Designing a minibinder for a cyanobacterial Hfq-related protein

How do you grip a surface where charged and greasy groups sit side by side? This site on an Hfq-related domain-containing protein from Cyanobacteriota mixes flexible, positively charged arginines with leucines and a tryptophan. A binder must cover the nonpolar parts while leaving the charges with water or a partner.

The target sequence: MQSFFERRGPRLDTTLPSVRHVQELIRIRTPVNVVLLSGKEFDGIIRWQDSHYLAMSTEPGTPLLLISLAAVASLRALS

The starting binder, 88 residues long: MLRVIRRVLRVLRRRPRLRRLYRRVRRFYRRIRAAGIENEEELDEDELNELIEIFNAFKTAVIEEGNDEEAIDVLTDFSILVYEAQAQ

The binder approaches mainly with helices 3 and 4. Each step makes substitutions in the reference, meaning the best design so far. All structures and outcomes here are computed predictions, untested by experiment.

Step 1. The substitution p.Phe55Trp seems to enhance predicted affinity. In binder helix 3, Phe55 has no steady target contact, whereas the tryptophan rests against target Trp48. Its larger ring probably helps by reaching further. Binder Asp77 loses its salt bridge to target Arg29, and binder Ile80 leaves target Ile26, yet this design becomes the reference.

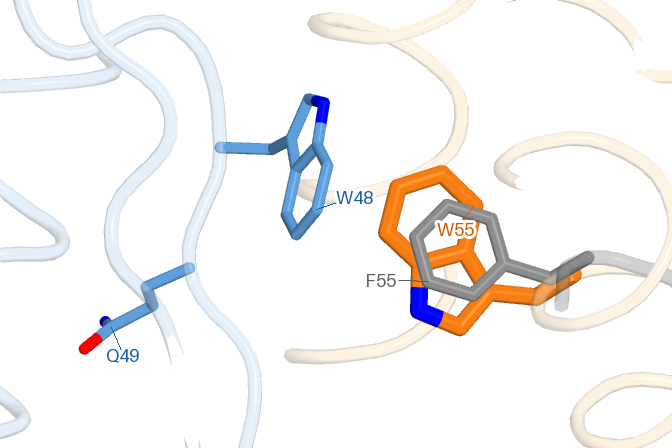
The p.Phe55Trp site beside target Trp48 and Gln49, with the old side chain gray, the new one orange and target residues blue. Here and below, any dashes link polar atoms that lie close in one sampled model; only those that persist from model to model count as bonds in the text.

Step 2. Adding p.Tyr83Ile to the binder should make predicted binding much weaker. Tyr83, in helix 4, lies against target Leu12, Thr14 and Gln23. Isoleucine keeps Leu12 and Gln23 and meets target Gln49, but both it and binder Ala87 lose touch with Thr14. A short, branched side chain appears to be a poor replacement for a broad ring.

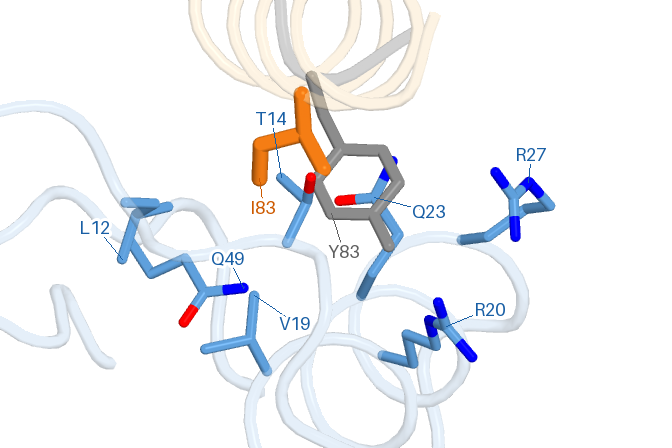
Close-up of p.Tyr83Ile among target residues including Leu12, Thr14, Gln23 and Gln49.

Step 3. Should p.Tyr83Ser be adopted, the target is expected to be held far more weakly. The modelled complex no longer has a reliable arrangement. Serine retains a hydroxyl, but presumably cannot cover target Leu12, Thr14 and Gln23 as the ring does.

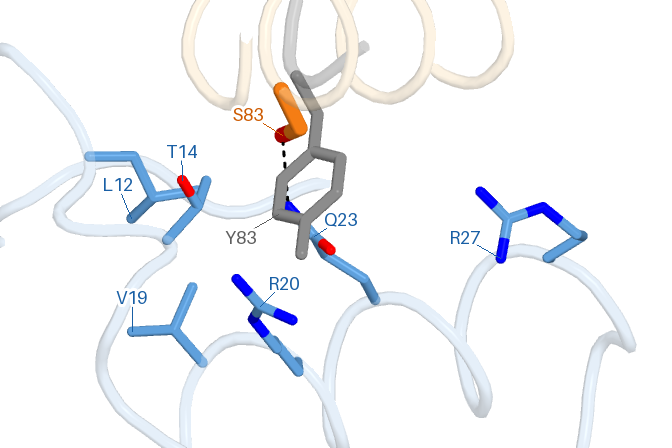
Close-up of p.Tyr83Ser with target Leu12, Thr14 and Gln23.

Step 4. Against the reference, the p.Asn67Met variant is predicted to bind about equally well. Asn67, in the binder loop between helices 3 and 4, touches target Pro63, while methionine finds no lasting partner. That contact seems to contribute little, and the reference keeps asparagine.

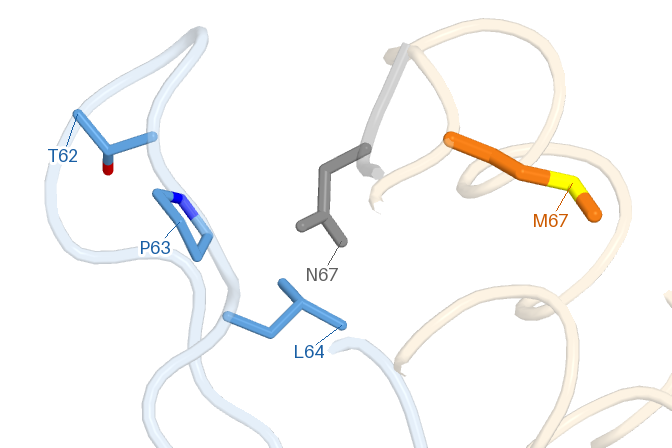
Close-up of p.Asn67Met near target Thr62, Pro63 and Leu64.

Step 5. The substitution p.Glu47Ile seems to leave computed affinity intact. Neither side chain at this position in binder helix 3 engages the target steadily, which may be why removing the negative charge matters little. Glu47 stays.

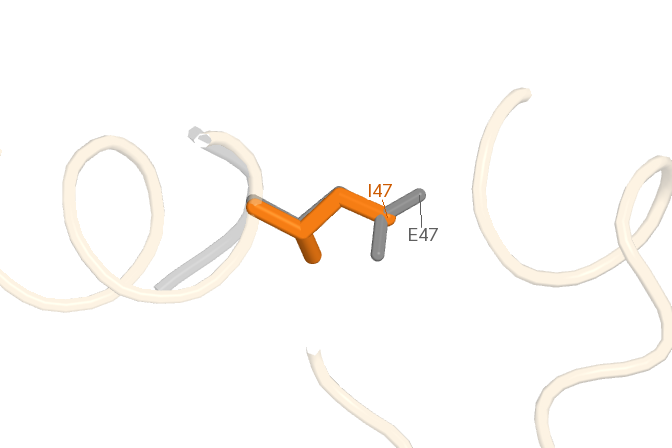
Close-up of p.Glu47Ile, with no target residue near enough to draw.

Step 6. With p.Tyr83Asp in the binder, modelled binding should be much weaker. The packing against target Leu12, Thr14 and Gln23 gives way to an uncertain placement of the binder. Although the target is rich in arginine, a small carboxylate probably suits this particular patch badly, covering little and being costly to pull from water.

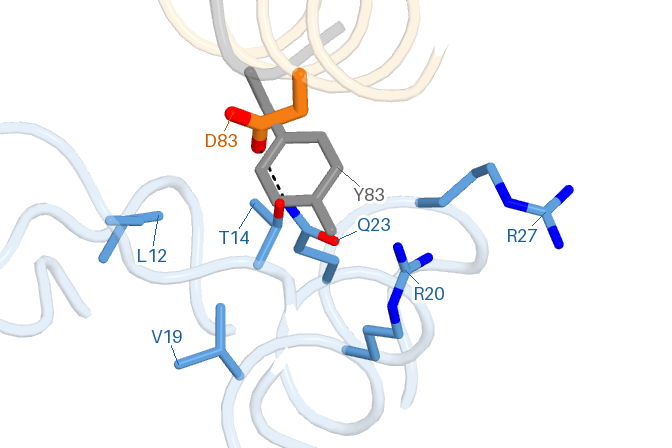
Close-up of p.Tyr83Asp with target Leu12, Thr14 and Gln23.

Step 7. If p.Glu47Met is adopted, the predicted hold on the target is about the same. Flexible methionine, like glutamate and isoleucine, makes no consistent target contact from here. The reference is unchanged.

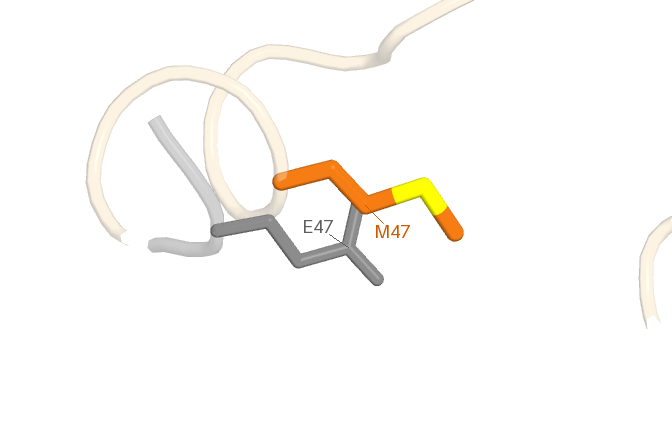
Close-up of p.Glu47Met, with no target residue within drawing range.

Step 8. The p.Tyr83Phe variant is judged equivalent to the reference in predicted binding. Phenylalanine keeps target Leu12, Thr14 and Gln23 and adds Val19 and Arg20, while binder Leu48 and Ala87 slip off target Arg11 and Thr14, respectively. Set beside isoleucine, serine and aspartate, this suggests that the ring matters and the hydroxyl is dispensable. The reference retains tyrosine.

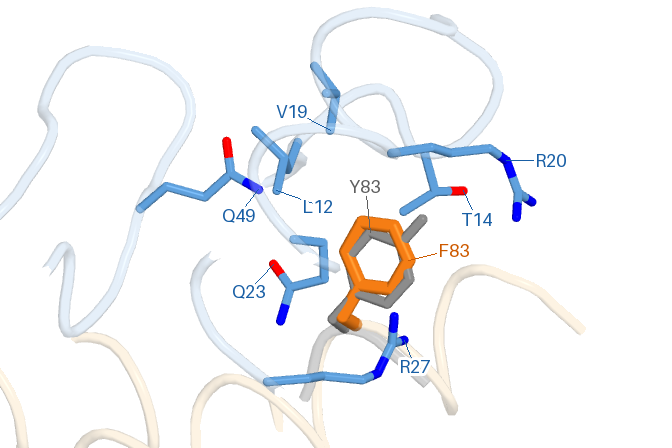
Close-up of p.Tyr83Phe with target residues including Leu12, Thr14, Val19, Arg20 and Gln23.

Step 9. The substitution p.Glu47Lys appears to diminish predicted affinity. Lysine makes no steady target contact either, but the interface shifts. Binder Trp55 moves from target Trp48 to Asp50, and binder Tyr83 trades target Thr14 for Ile26 and a hydrogen bond to the Gln49 backbone. Since neutral replacements are tolerated, the added positive charge may be at fault, perhaps through distant repulsion from the target's arginines. Glu47 remains.

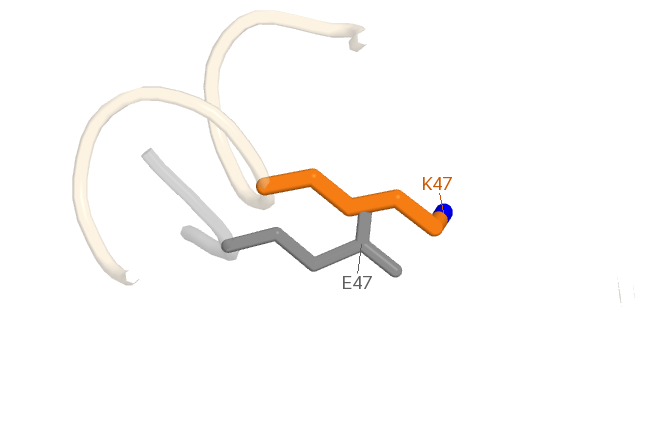
Close-up of p.Glu47Lys, with no target residue close enough to show.

Step 10. Adding p.Asn49Asp + p.Asp73Trp should weaken predicted binding. In binder helix 3, Asp49 replaces a hydrogen bond to target Arg11 with salt bridges to Arg8 and Arg11. In helix 4, Trp73 merely leans on target Arg29 and Arg47, where aspartate pairs with their charges. Binder Thr76 also loses a hydrogen bond to Arg47. The losses may outweigh the gains, but neither substitution is tested alone, and both are dropped.

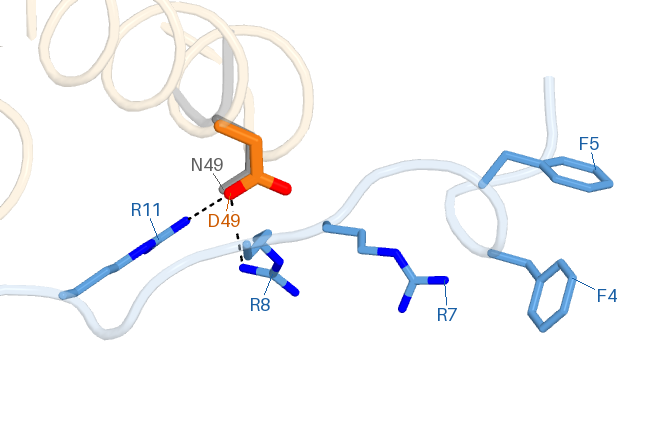
Close-up of p.Asn49Asp with target residues including Arg8 and Arg11.

Step 11. Should p.Glu41Asp + p.Gln86Met be adopted, the target is predicted to be held more tightly. Binder loop position 41 has no regular target contact with either acid. Near the end of helix 4, methionine keeps glutamine's contact with target Arg11 and also reaches Leu12. Extra nonpolar packing is a plausible explanation, though the two effects cannot be separated. Both substitutions enter the reference.

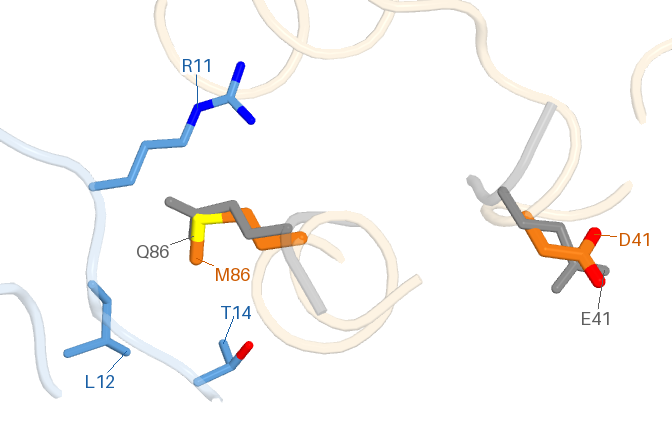
Close-up of p.Gln86Met + p.Glu41Asp, with target Arg11, Leu12 and Thr14.

Step 12. Compared with the reference, the p.Glu84Tyr variant has far worse computed binding. Glu84, in binder helix 4, forms a salt bridge with target Arg27. With tyrosine there, no dependable binding position emerges. The lost charge pair, the added bulk or both could be responsible.

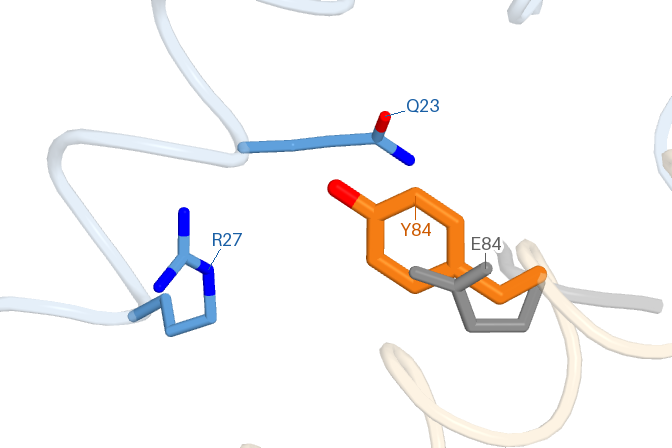
Close-up of p.Glu84Tyr beside target Gln23 and Arg27.

Step 13. The substitution p.Glu65Val seems to raise modelled affinity. Neither residue at this position in binder helix 3 stays in touch with the target. Elsewhere, binder Trp55 shifts from target Trp48 to Asp50, binder Asn67 meets target Thr62, and binder Asp77 regains target Arg29. Target Arg47 loses its salt bridge to binder Asp73 and a hydrogen bond from binder Thr76. These exchanges do not clearly explain the gain. Val65 is carried forward.

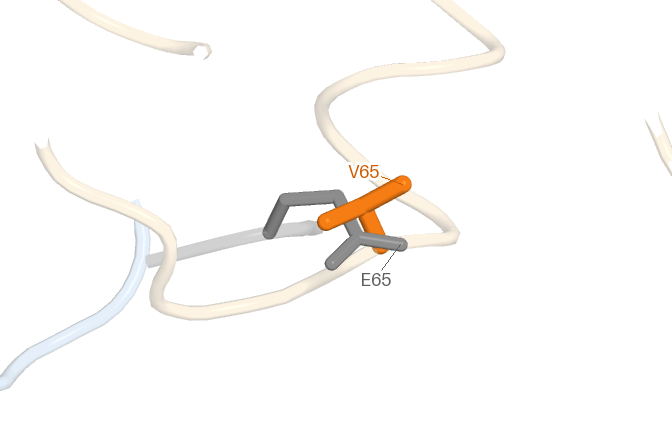
Close-up of p.Glu65Val, with no target residue near enough to appear.

Step 14. Adding p.Ile63Glu + p.Tyr83Ser should leave predicted binding far weaker. In the reference, Ile63 of binder helix 3 sits against target Leu66, and Tyr83 covers target Leu12, Thr14 and Gln23. The variant cannot be placed on the target with any certainty. Ser83 alone has that effect in step 3, so the cost of Glu63 remains unknown.

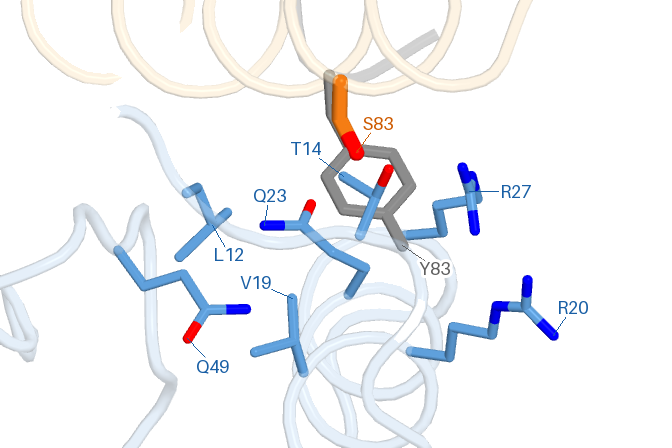
Close-up of p.Tyr83Ser with target residues including Leu12, Thr14 and Gln23.

Step 15. If p.Leu75Lys is adopted, the expected grip on the target is much weaker. Leu75, in binder helix 4, nestles against target Trp48, and with lysine the predicted docking becomes unreliable. A charge in this nonpolar contact likely costs too much lost hydration.

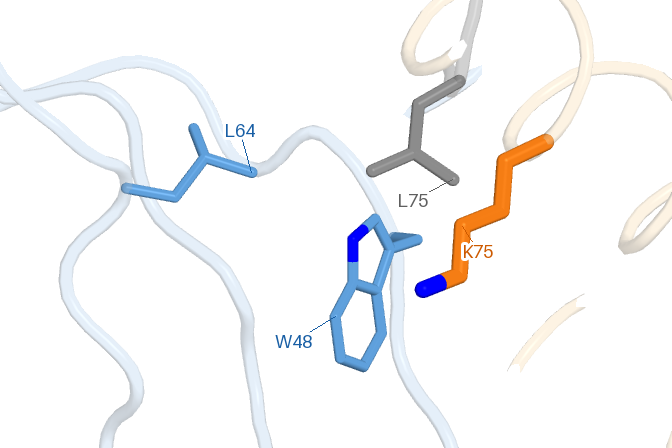
Close-up of p.Leu75Lys near target Trp48 and Leu64.

Step 16. The p.Ile72Arg variant is judged far worse than the reference in predicted binding. Ile72, in binder helix 4, fits against target Arg47 and Leu64. Arginine keeps Leu64 and hydrogen-bonds to the backbone of target Thr62, but leaves Arg47, which pairs with binder Glu69 and Asp73. Meanwhile, Asp73 loses target Arg29, and binder Ser79 loses target Trp48. The new polar contacts apparently cannot replace a compact hydrophobic fit, so Ile72 stays.

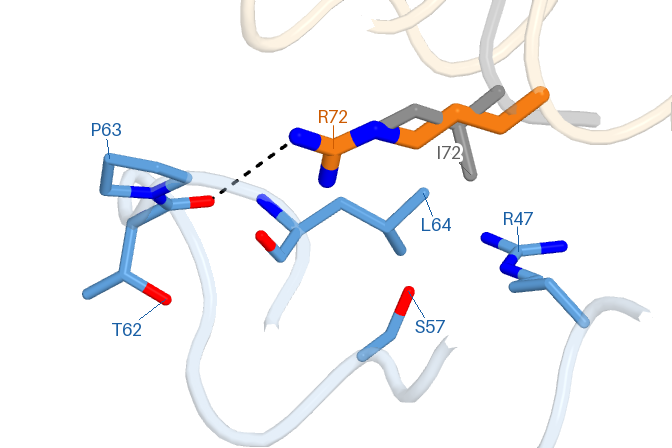
Close-up of p.Ile72Arg with target residues including Arg47, Thr62 and Leu64.

The best design overall is the reference from step 13, carrying p.Glu41Asp + p.Phe55Trp + p.Glu65Val + p.Gln86Met. It is predicted to bind far better than the start, with a confidently modelled interface.

Its sequence: MLRVIRRVLRVLRRRPRLRRLYRRVRRFYRRIRAAGIENEDELDEDELNELIEIWNAFKTAVIEVGNDEEAIDVLTDFSILVYEAMAQ

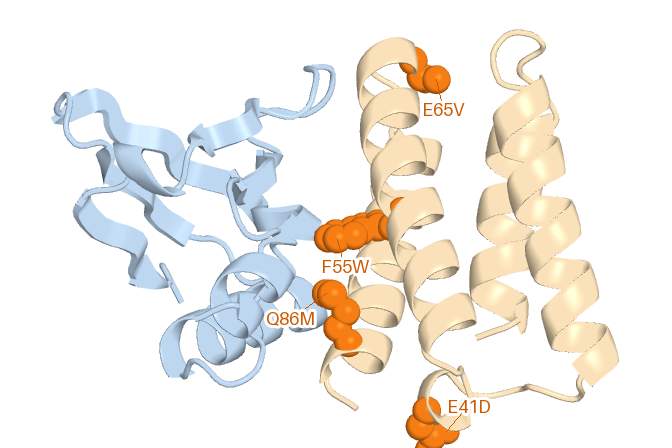
The final complex, with the target pale blue, the binder pale orange and side chains that differ from the start as orange spheres.

So what does this target want? The predictions favor an aromatic ring at binder position 83, tyrosine or phenylalanine, over target Leu12, Thr14 and Gln23. They also favor nonpolar side chains on the target's strands, with binder Leu75 against Trp48 and binder Ile72 against Arg47 and Leu64. Tryptophan is preferred to phenylalanine at binder position 55, near target Trp48 and Asp50. Val65 helps for unclear reasons, and Met86 is supported only together with Asp41.

Polar partners surround these anchors. Binder Glu45 and Asn49 engage target Arg11, binder Asp73 and Asp77 pair with target Arg29, and binder Lys59 pairs with target Asp50, though none of these is tested alone. Glutamate is favored over tyrosine at binder position 84, near target Arg27, even though that salt bridge is not among the final model's contacts.

The predictions argue against small or nonaromatic residues at binder position 83, and against positive charge at binder positions 72 and 75 or even the outlying 47. New salt bridges and hydrogen bonds are no guarantee of better predicted binding, so preserve the nonpolar packing first.